Refining a minibinder against PemK

The site addressed here on PemK, a bacterial growth inhibitor, poses a problem of mixed chemistry. A loop and a helix present greasy side chains among acidic and basic ones, so a binder has to cover the nonpolar surface without stranding polar groups away from water. Every structure and binding outcome below is computed, and none has been measured.

Target sequence: MRRGDIILCALQGDYGKPRPAVVVQTDIVNETHESITLCPLTTHLIDASLFRISILPGKQSGLKQTSQVMVDKITSQKRVKLREKIGELTIDQLKKINAALRFWQDLN

Starting design, a 74-residue minibinder: MRRIRRVMRRLARRMPRPYHRAIRAVEELALETNATPQEVLSFLRFLAERIPFYRPIYRVYKEVFAEYEAEEQQ

Here is the predicted structure of the unmutated complex.
Amino acid sequence: MRRGDIILCALQGDYGKPRPAVVVQTDIVNETHESITLCPLTTHLIDASLFRISILPGKQSGLKQTSQVMVDKITSQKRVKLREKIGELTIDQLKKINAALRFWQDLN
Amino acid sequence: MRRIRRVMRRLARRMPRPYHRAIRAVEELALETNATPQEVLSFLRFLAERIPFYRPIYRVYKEVFAEYEAEEQQ
Repeated sequence: MRRGDIILCALQGDYGKPRPAVVVQTDIVNETHESITLCPLTTHLIDASLFRISILPGKQSGLKQTSQVMVDKITSQKRVKLREKIGELTIDQLKKINAALRFWQDLN
Repeated sequence: MRRIRRVMRRLARRMPRPYHRAIRAVEELALETNATPQEVLSFLRFLAERIPFYRPIYRVYKEVFAEYEAEEQQ
């Protein structure tokens, strides 16, 4: 499991159904730490592409619908709640996610 | 790239000092992502709808953006 992977995660409040999320945690700890830091994906698209990065469906992403990464909903989830990897971000998409996270978290 | 830097500097010159850190943060995001002035307009609208502090920034940016658009059509 690597940063930029799109995985299915069982999230509370959604009747336990898996939802896609992007791994944003450092690769150093992704195999051993009890929790994983994620940004959920949504199919509710808004016109803020600079911040809500759009990911197209397809083989690369593993998504069935166009989705946006919600960096403002960054969360930590128990490793046992993770299901399977379905795809991954492109390098360019991950670069944009990194920039959005720096803005949101005030890390400049 | 040079276009967004010019637009953001024009914005900053028209805004009081308390807004300058926020304007610089938006500029940095725009530069890192190679955002167009239109994409920044959409993002500032998103922020202003949710965060009152950004309302004056968005309002002035609309004026700067309109000037930029007129300049690009010449």

The binder initially engages the target mainly through helices 2 and 3. Its nonpolar residues gather around the target's loop residues Leu50 and Phe51 and helical Phe103, while its arginines and a glutamate pair with target charges. Each variant is built on the best design so far and compared with it.

Variant 1. T33Y in helix 2, together with F46I in helix 3, is expected to reduce affinity greatly. The binder's Thr33 originally rests on target Leu50, and its Phe46 on target Ile46, Ala48 and Phe51; the variant has no reliable bound model. Adding a bulky ring in one place and removing one in another could each spoil the fit, and the two effects cannot be separated.

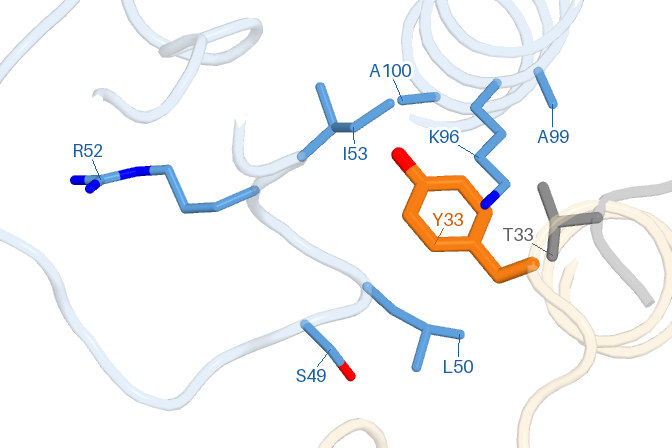
T33Y near target Leu50, Lys96 and Ala99, with the old side chain in gray, the new one in orange and target residues in blue. Dashes in these pictures mark polar contacts in a single prediction; the description keeps to bonds found in a majority of the models.

Variant 2. With E72Q in helix 4, predicted binding is unchanged. Neither glutamate nor glutamine at this binder position keeps a stable contact with the target, which probably explains why the charge matters little. The starting design is kept.

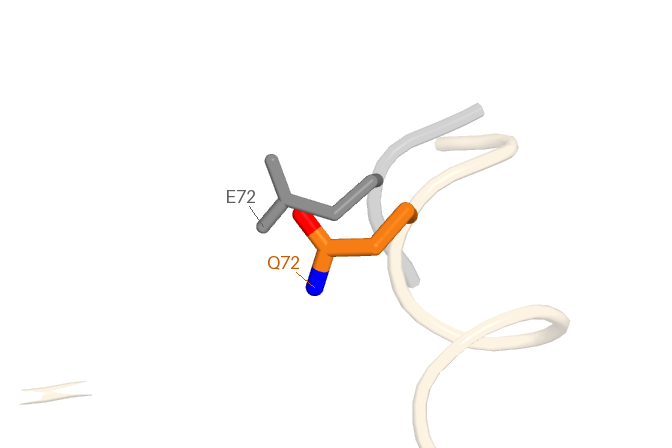
E72Q, with no target residue near enough to be drawn.

Variant 3. F43L in helix 3 is predicted to be beneficial. The binder's Phe43 touches target Leu50, Phe51 and Phe103, whereas leucine retains only the first two. Around target Leu50, the binder's Glu39 comes into contact as its Leu29 and Thr33 ease away. A smaller side chain may let the loop settle differently, although the contacts offer no clear reason for the gain. This becomes the best design so far.

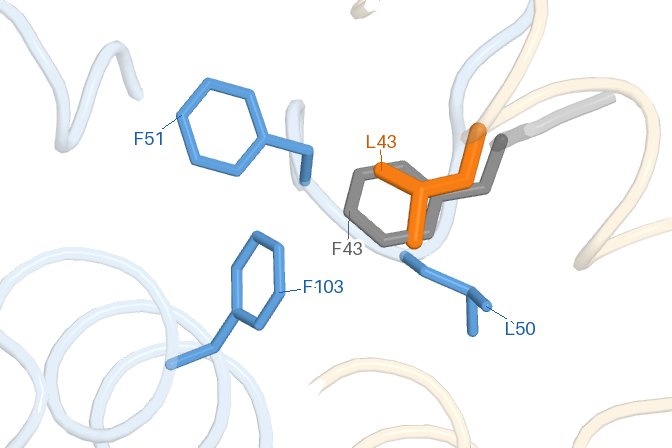
F43L beside target Leu50, Phe51 and Phe103.

Variant 4. A25S and T33R, both in helix 2, are predicted to strengthen binding greatly. The binder's Ser25 lies against target Phe103, as alanine did. Its Thr33 only grazed target Leu50 and Ala99, but Arg33 packs against both, reaches target Lys96 and forms a hydrogen bond with the Leu50 backbone. Arginine's hydrocarbon stem and polar tip plausibly suit this spot despite the lysine's nearby positive charge, though this variant alone cannot apportion the credit. Both changes are carried forward.

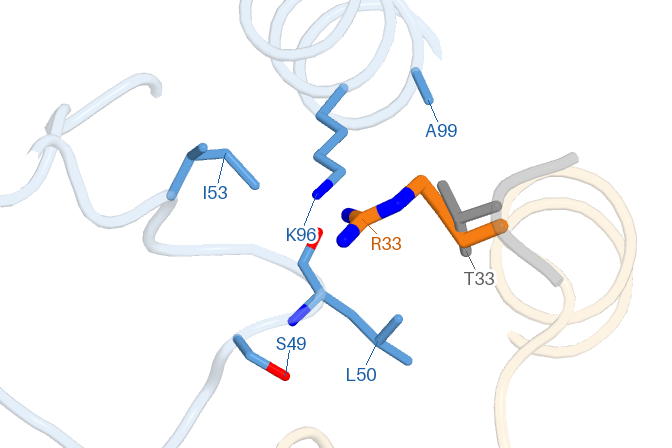
T33R among target Ser49, Leu50, Lys96 and Ala99.

Variant 5. L43I in helix 3 gives a much poorer predicted binder. Both side chains contact target Leu50 and Phe51, so the contacts do not explain the loss. Isoleucine branches right next to the backbone, and that shape may fit badly where the binder's helix meets the target's loop.

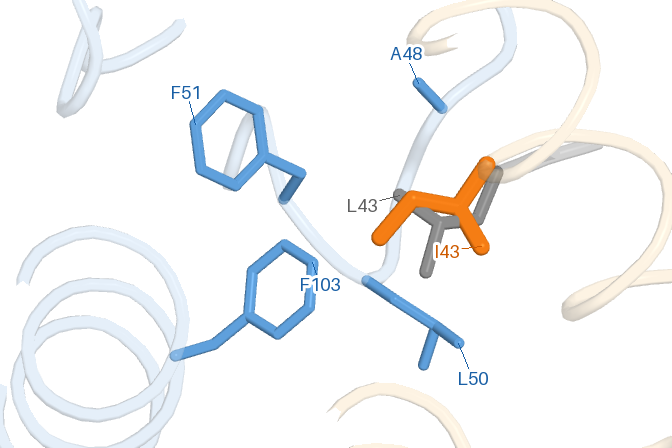
L43I near target Ala48, Leu50, Phe51 and Phe103.

Variant 6. The helix 3 pair F46M and L47E is predicted to be strongly deleterious. Beforehand, the binder's Phe46 covers target Ile46, Ala48, Phe51 and Arg52, and its Leu47 meets target Phe103. Afterward, no convincing complex emerges. Exchanging a flat ring for a flexible chain may loosen the packing, and burying a carboxylate against phenylalanine is generally costly; either could be responsible.

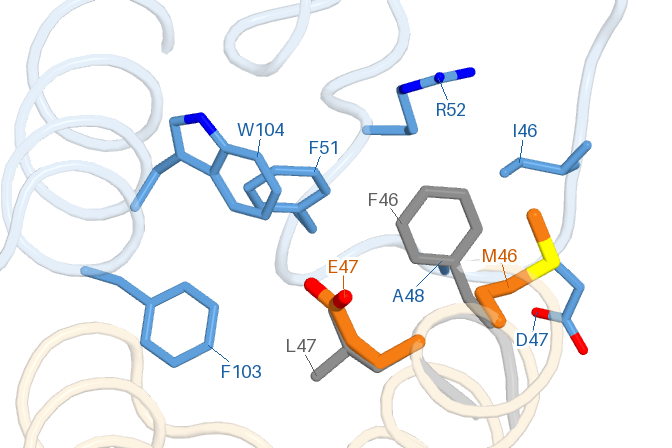
F46M and L47E laid onto the earlier design's pose, near target Ile46, Phe51, Arg52 and Phe103.

Variant 7. R33S in helix 2 is expected to reduce affinity sharply. Serine loses the arginine's hydrogen bond to the target's Leu50 backbone and only brushes Leu50, Lys96 and Ala99. The binder's Phe46 also loses touch with target Arg52. Because Ser25 remains in place, this variant isolates Arg33 as an important contributor, presumably through its reach and its hydrogen bonding.

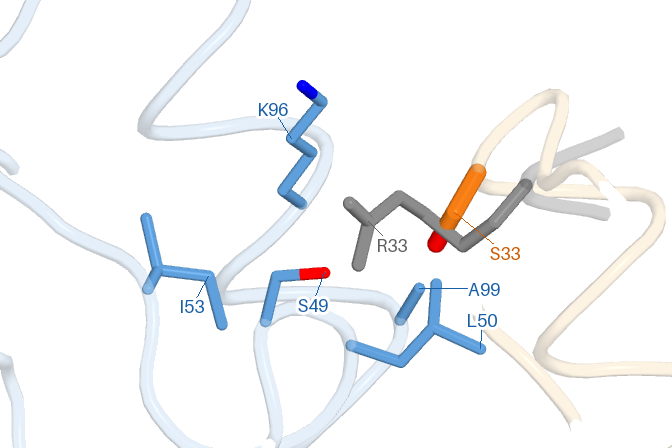
R33S facing target Leu50, Lys96 and Ala99.

Variant 8. Predicted binding is greatly reduced by E32K in helix 2. The binder's Glu32 rests on target Ala99 and forms a salt bridge with target Arg102; with lysine, the binder cannot be placed with confidence. Turning an attraction to that arginine into a repulsion is the likely cause.

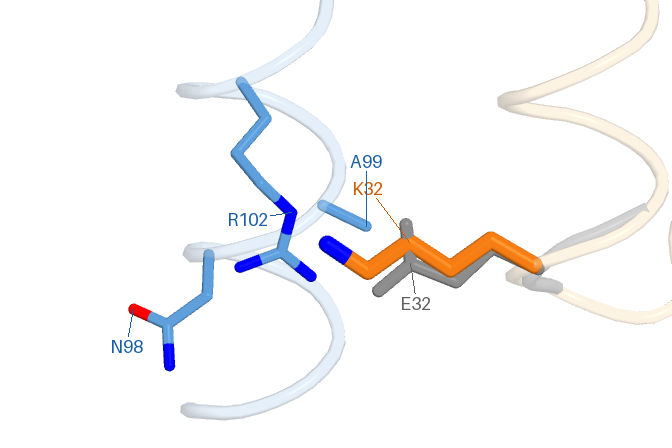
E32K laid onto the earlier design's pose, near target Asn98, Ala99 and Arg102.

Variant 9. Combining F46K in helix 3 with Y54I in helix 4 is predicted to weaken binding severely. The binder's Phe46 spans target Ile46, Ala48, Phe51 and Arg52, while its Tyr54 only skims target Phe103. The variant has no dependable pose. Lysine would bring a positive charge to a largely nonpolar patch beside an arginine, which makes it a natural suspect, but losing the tyrosine could also matter.

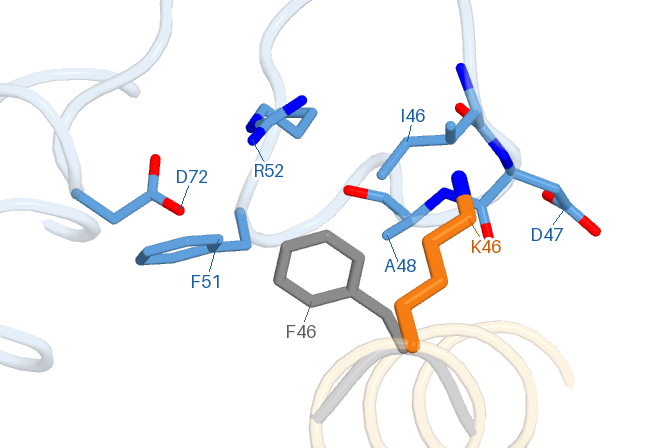
F46K laid onto the earlier design's pose, among target Ile46, Ala48, Phe51 and Arg52.

Variant 10. E28D in helix 2 is predicted to be neutral. The binder's Glu28 forms a hydrogen bond with target Asn108, which the shorter aspartate scarcely reaches. A bond at the end of the target chain, where water can probably substitute, seems to be worth little. Glu28 stays.

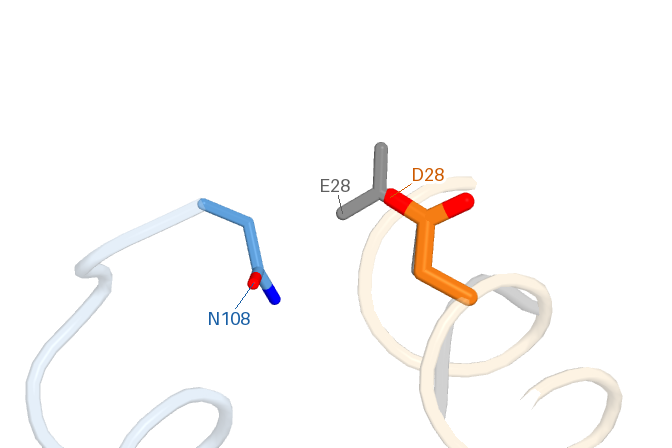
E28D beside target Asn108.

Variant 11. L43F restores the original helix 3 residue and leaves predicted binding essentially unchanged. Phenylalanine keeps leucine's contacts with target Leu50 and Phe51 and regains target Phe103. Meanwhile, the binder's Glu39 leaves target Leu50, and its Arg50 approaches the like charge of target Arg52. These shifts may offset one another. Leucine is retained, but its earlier advantage does not recur with Ser25 and Arg33 present, a reminder that a change's value can depend on its neighbors.

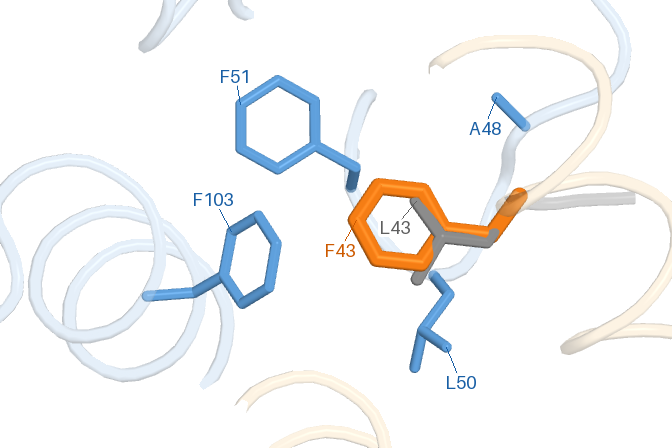
L43F near target Ala48, Leu50, Phe51 and Phe103.

Variant 12. R50V in helix 3 is expected to reduce affinity. The binder's Arg50 makes only glancing contact with target Ile46, and valine makes no lasting contact at all, which seems too small a difference to explain the loss. The effect may be indirect: the binder's Phe46, one turn away, loses its packing on target Arg52, and valine is a poorer helix former than arginine.

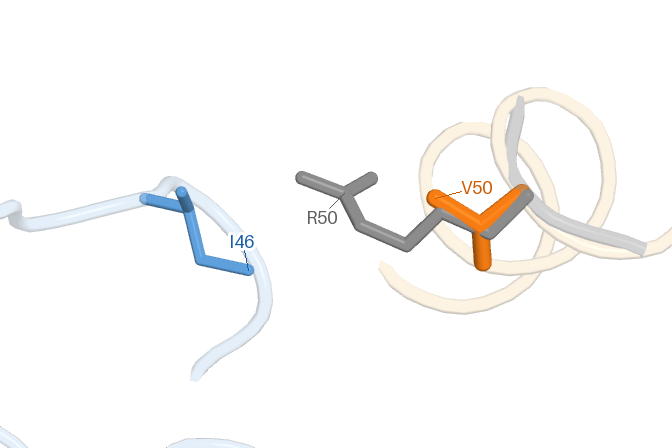
R50V near target Ile46.

Variant 13. A35M, in the loop between helices 2 and 3, is predicted to be highly deleterious. The binder's Ala35 sits against target Leu50, and with methionine no trustworthy bound arrangement is found. Methionine suits a leucine neighbor chemically, so lack of room is the more plausible explanation.

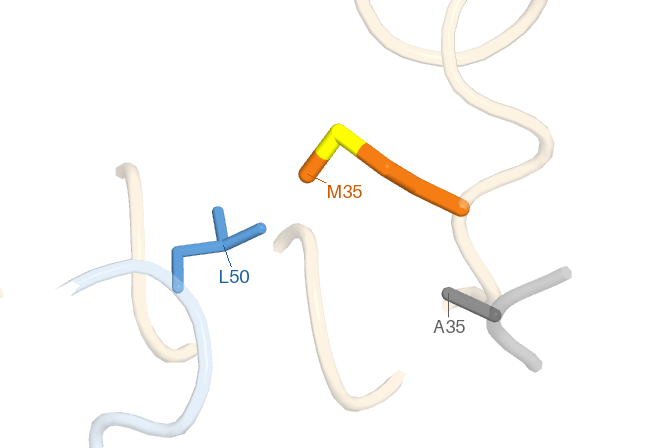
A35M beside target Leu50.

Variant 14. When E28S in helix 2 is paired with F46Y in helix 3, predicted binding is about the same. Serine gives up the hydrogen bond from the binder's Glu28 to target Asn108, as aspartate did. Tyrosine preserves the ring's packing on target Ile46, Ala48 and Phe51, though not on Arg52. Another aromatic residue thus appears acceptable at binder position 46, unless the two changes cancel. Neither is adopted.

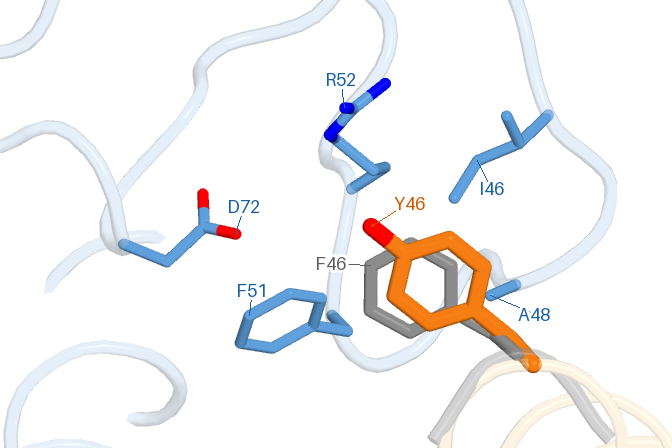
F46Y among target Ile46, Ala48, Phe51, Arg52 and Asp72.

Variant 15. A35T, in the binder loop after helix 2, yields a far poorer predicted binder. Threonine touches target Leu50 just as alanine does, so the contacts give no explanation. Taken with the methionine result, this suggests that even modest extra bulk crowds the leucine or disturbs the binder's own turn.

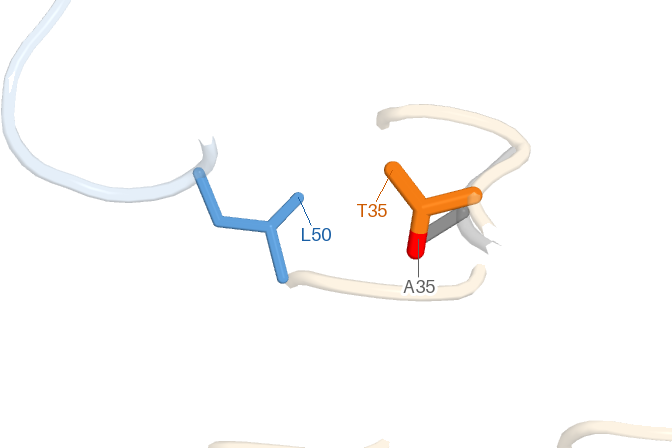
A35T beside target Leu50.

Variant 16. S25A with R33M, both in helix 2, is predicted to weaken binding. Binder position 25 contacts target Phe103 either way. Methionine keeps the arginine's packing on target Leu50, Lys96 and Ala99 and removes the charge clash with the lysine, but it lacks the hydrogen bond to the target backbone. The loss is milder than with R33S, consistent with length supplying part of arginine's benefit and the polar tip adding more. The simultaneous change at position 25 leaves that reading tentative.

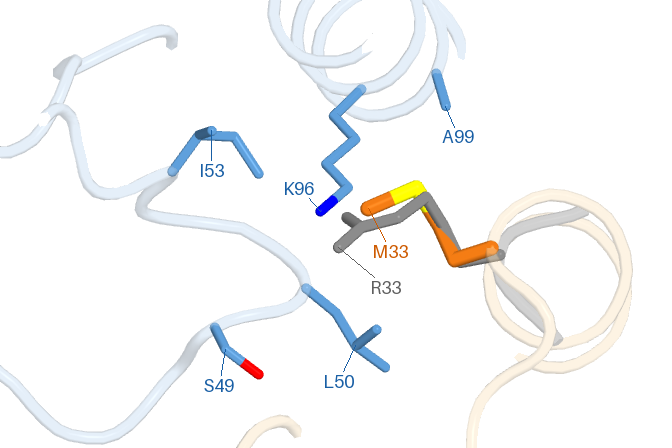
R33M among target Ser49, Leu50, Lys96 and Ala99.

Variant 17. L43N in helix 3 is expected to enhance affinity. Asparagine keeps leucine's contacts with target Leu50 and Phe51, adds Ala48, and forms hydrogen bonds with the backbone of target Ser49 and Leu50. Elsewhere, the binder's Leu29 reaches target Phe51, its Phe46 reaches target Asp72, and its Ser42 bonds to the backbone of target Asp47. The binder's Glu28 loses its bond to target Asn108, and its Glu39 leaves target Leu50. The likely lesson is that a loop with greasy side chains still has polar backbone groups, which a small amide can satisfy. This is now the best design so far.

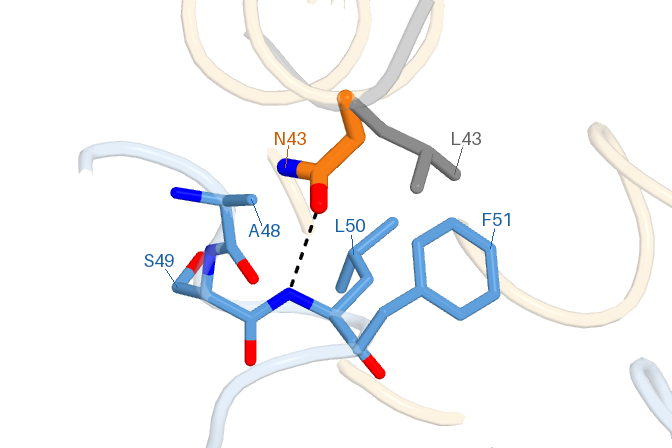
L43N against target Ala48, Ser49, Leu50 and Phe51.

Variant 18. Predicted binding is unchanged by R21D in helix 2. The salt bridge from the binder's Arg21 to target Asp106 disappears, and aspartate finds no steady partner, while the binder's Leu47 gains contact with target Trp104. The bridge may be too exposed to contribute much, or the new packing may compensate. Arg21 is kept.

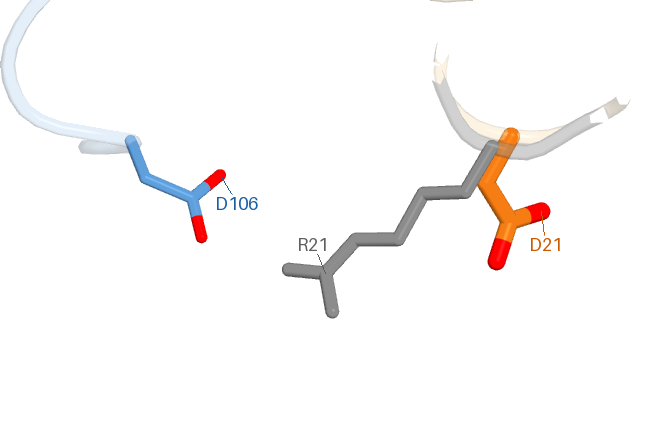
R21D near target Asp106.

Variant 19. L29K in helix 2, made along with L47F in helix 3, is predicted to weaken binding drastically. The binder's Leu29 nestles among target Leu50, Phe51, Ala99 and Phe103, and its Leu47 touches both of those phenylalanines. The variant produces no credible docked structure. Lysine would bury a charge in this nonpolar cluster and the added ring could overfill it, so neither change can be blamed alone.

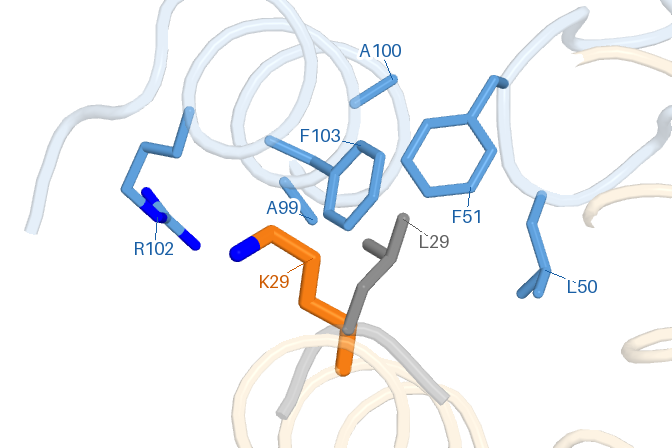
L29K among target Leu50, Phe51, Ala99 and Phe103.

The best design overall is variant 17, which carries A25S, T33R and F43N relative to the start. It is a far better predicted binder than the starting design, and its interface is modelled with confidence.

Final design: MRRIRRVMRRLARRMPRPYHRAIRSVEELALERNATPQEVLSNLRFLAERIPFYRPIYRVYKEVFAEYEAEEQQ

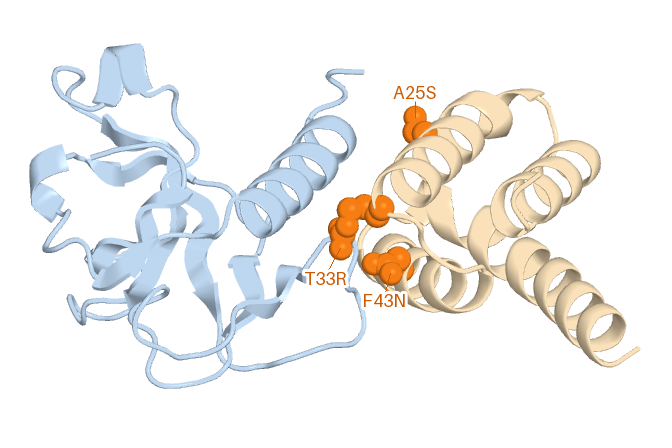
The whole final complex, with the target in pale blue, the binder in pale orange and the side chains that differ from the start as orange spheres.

For this target, the predictions favor a nonpolar core bordered by hydrogen bonds to the backbone of its Ser49 and Leu50. On the binder, those bonds come from a long arginine at position 33 and a compact asparagine at position 43. The core consists of the binder's Val26, Leu29 and Leu47 around target Phe103, plus an aromatic ring at position 46 over target Ile46, Ala48 and Phe51. The evidence for keeping positions 29, 46 and 47 this way comes from paired changes and is less certain.

The predictions also favor alanine at binder position 35, glutamate at 32 opposite target Arg102, and arginine at 50, which pairs with target Asp72 in the final model. Binder positions 21, 28 and 72 appear tolerant, and the separate value of Ser25 is unresolved. The choices predicted to cost affinity are a short side chain at 33, extra bulk at 35, isoleucine at 43, valine at 50, a positive charge at 32 and, probably, any charge buried in the core.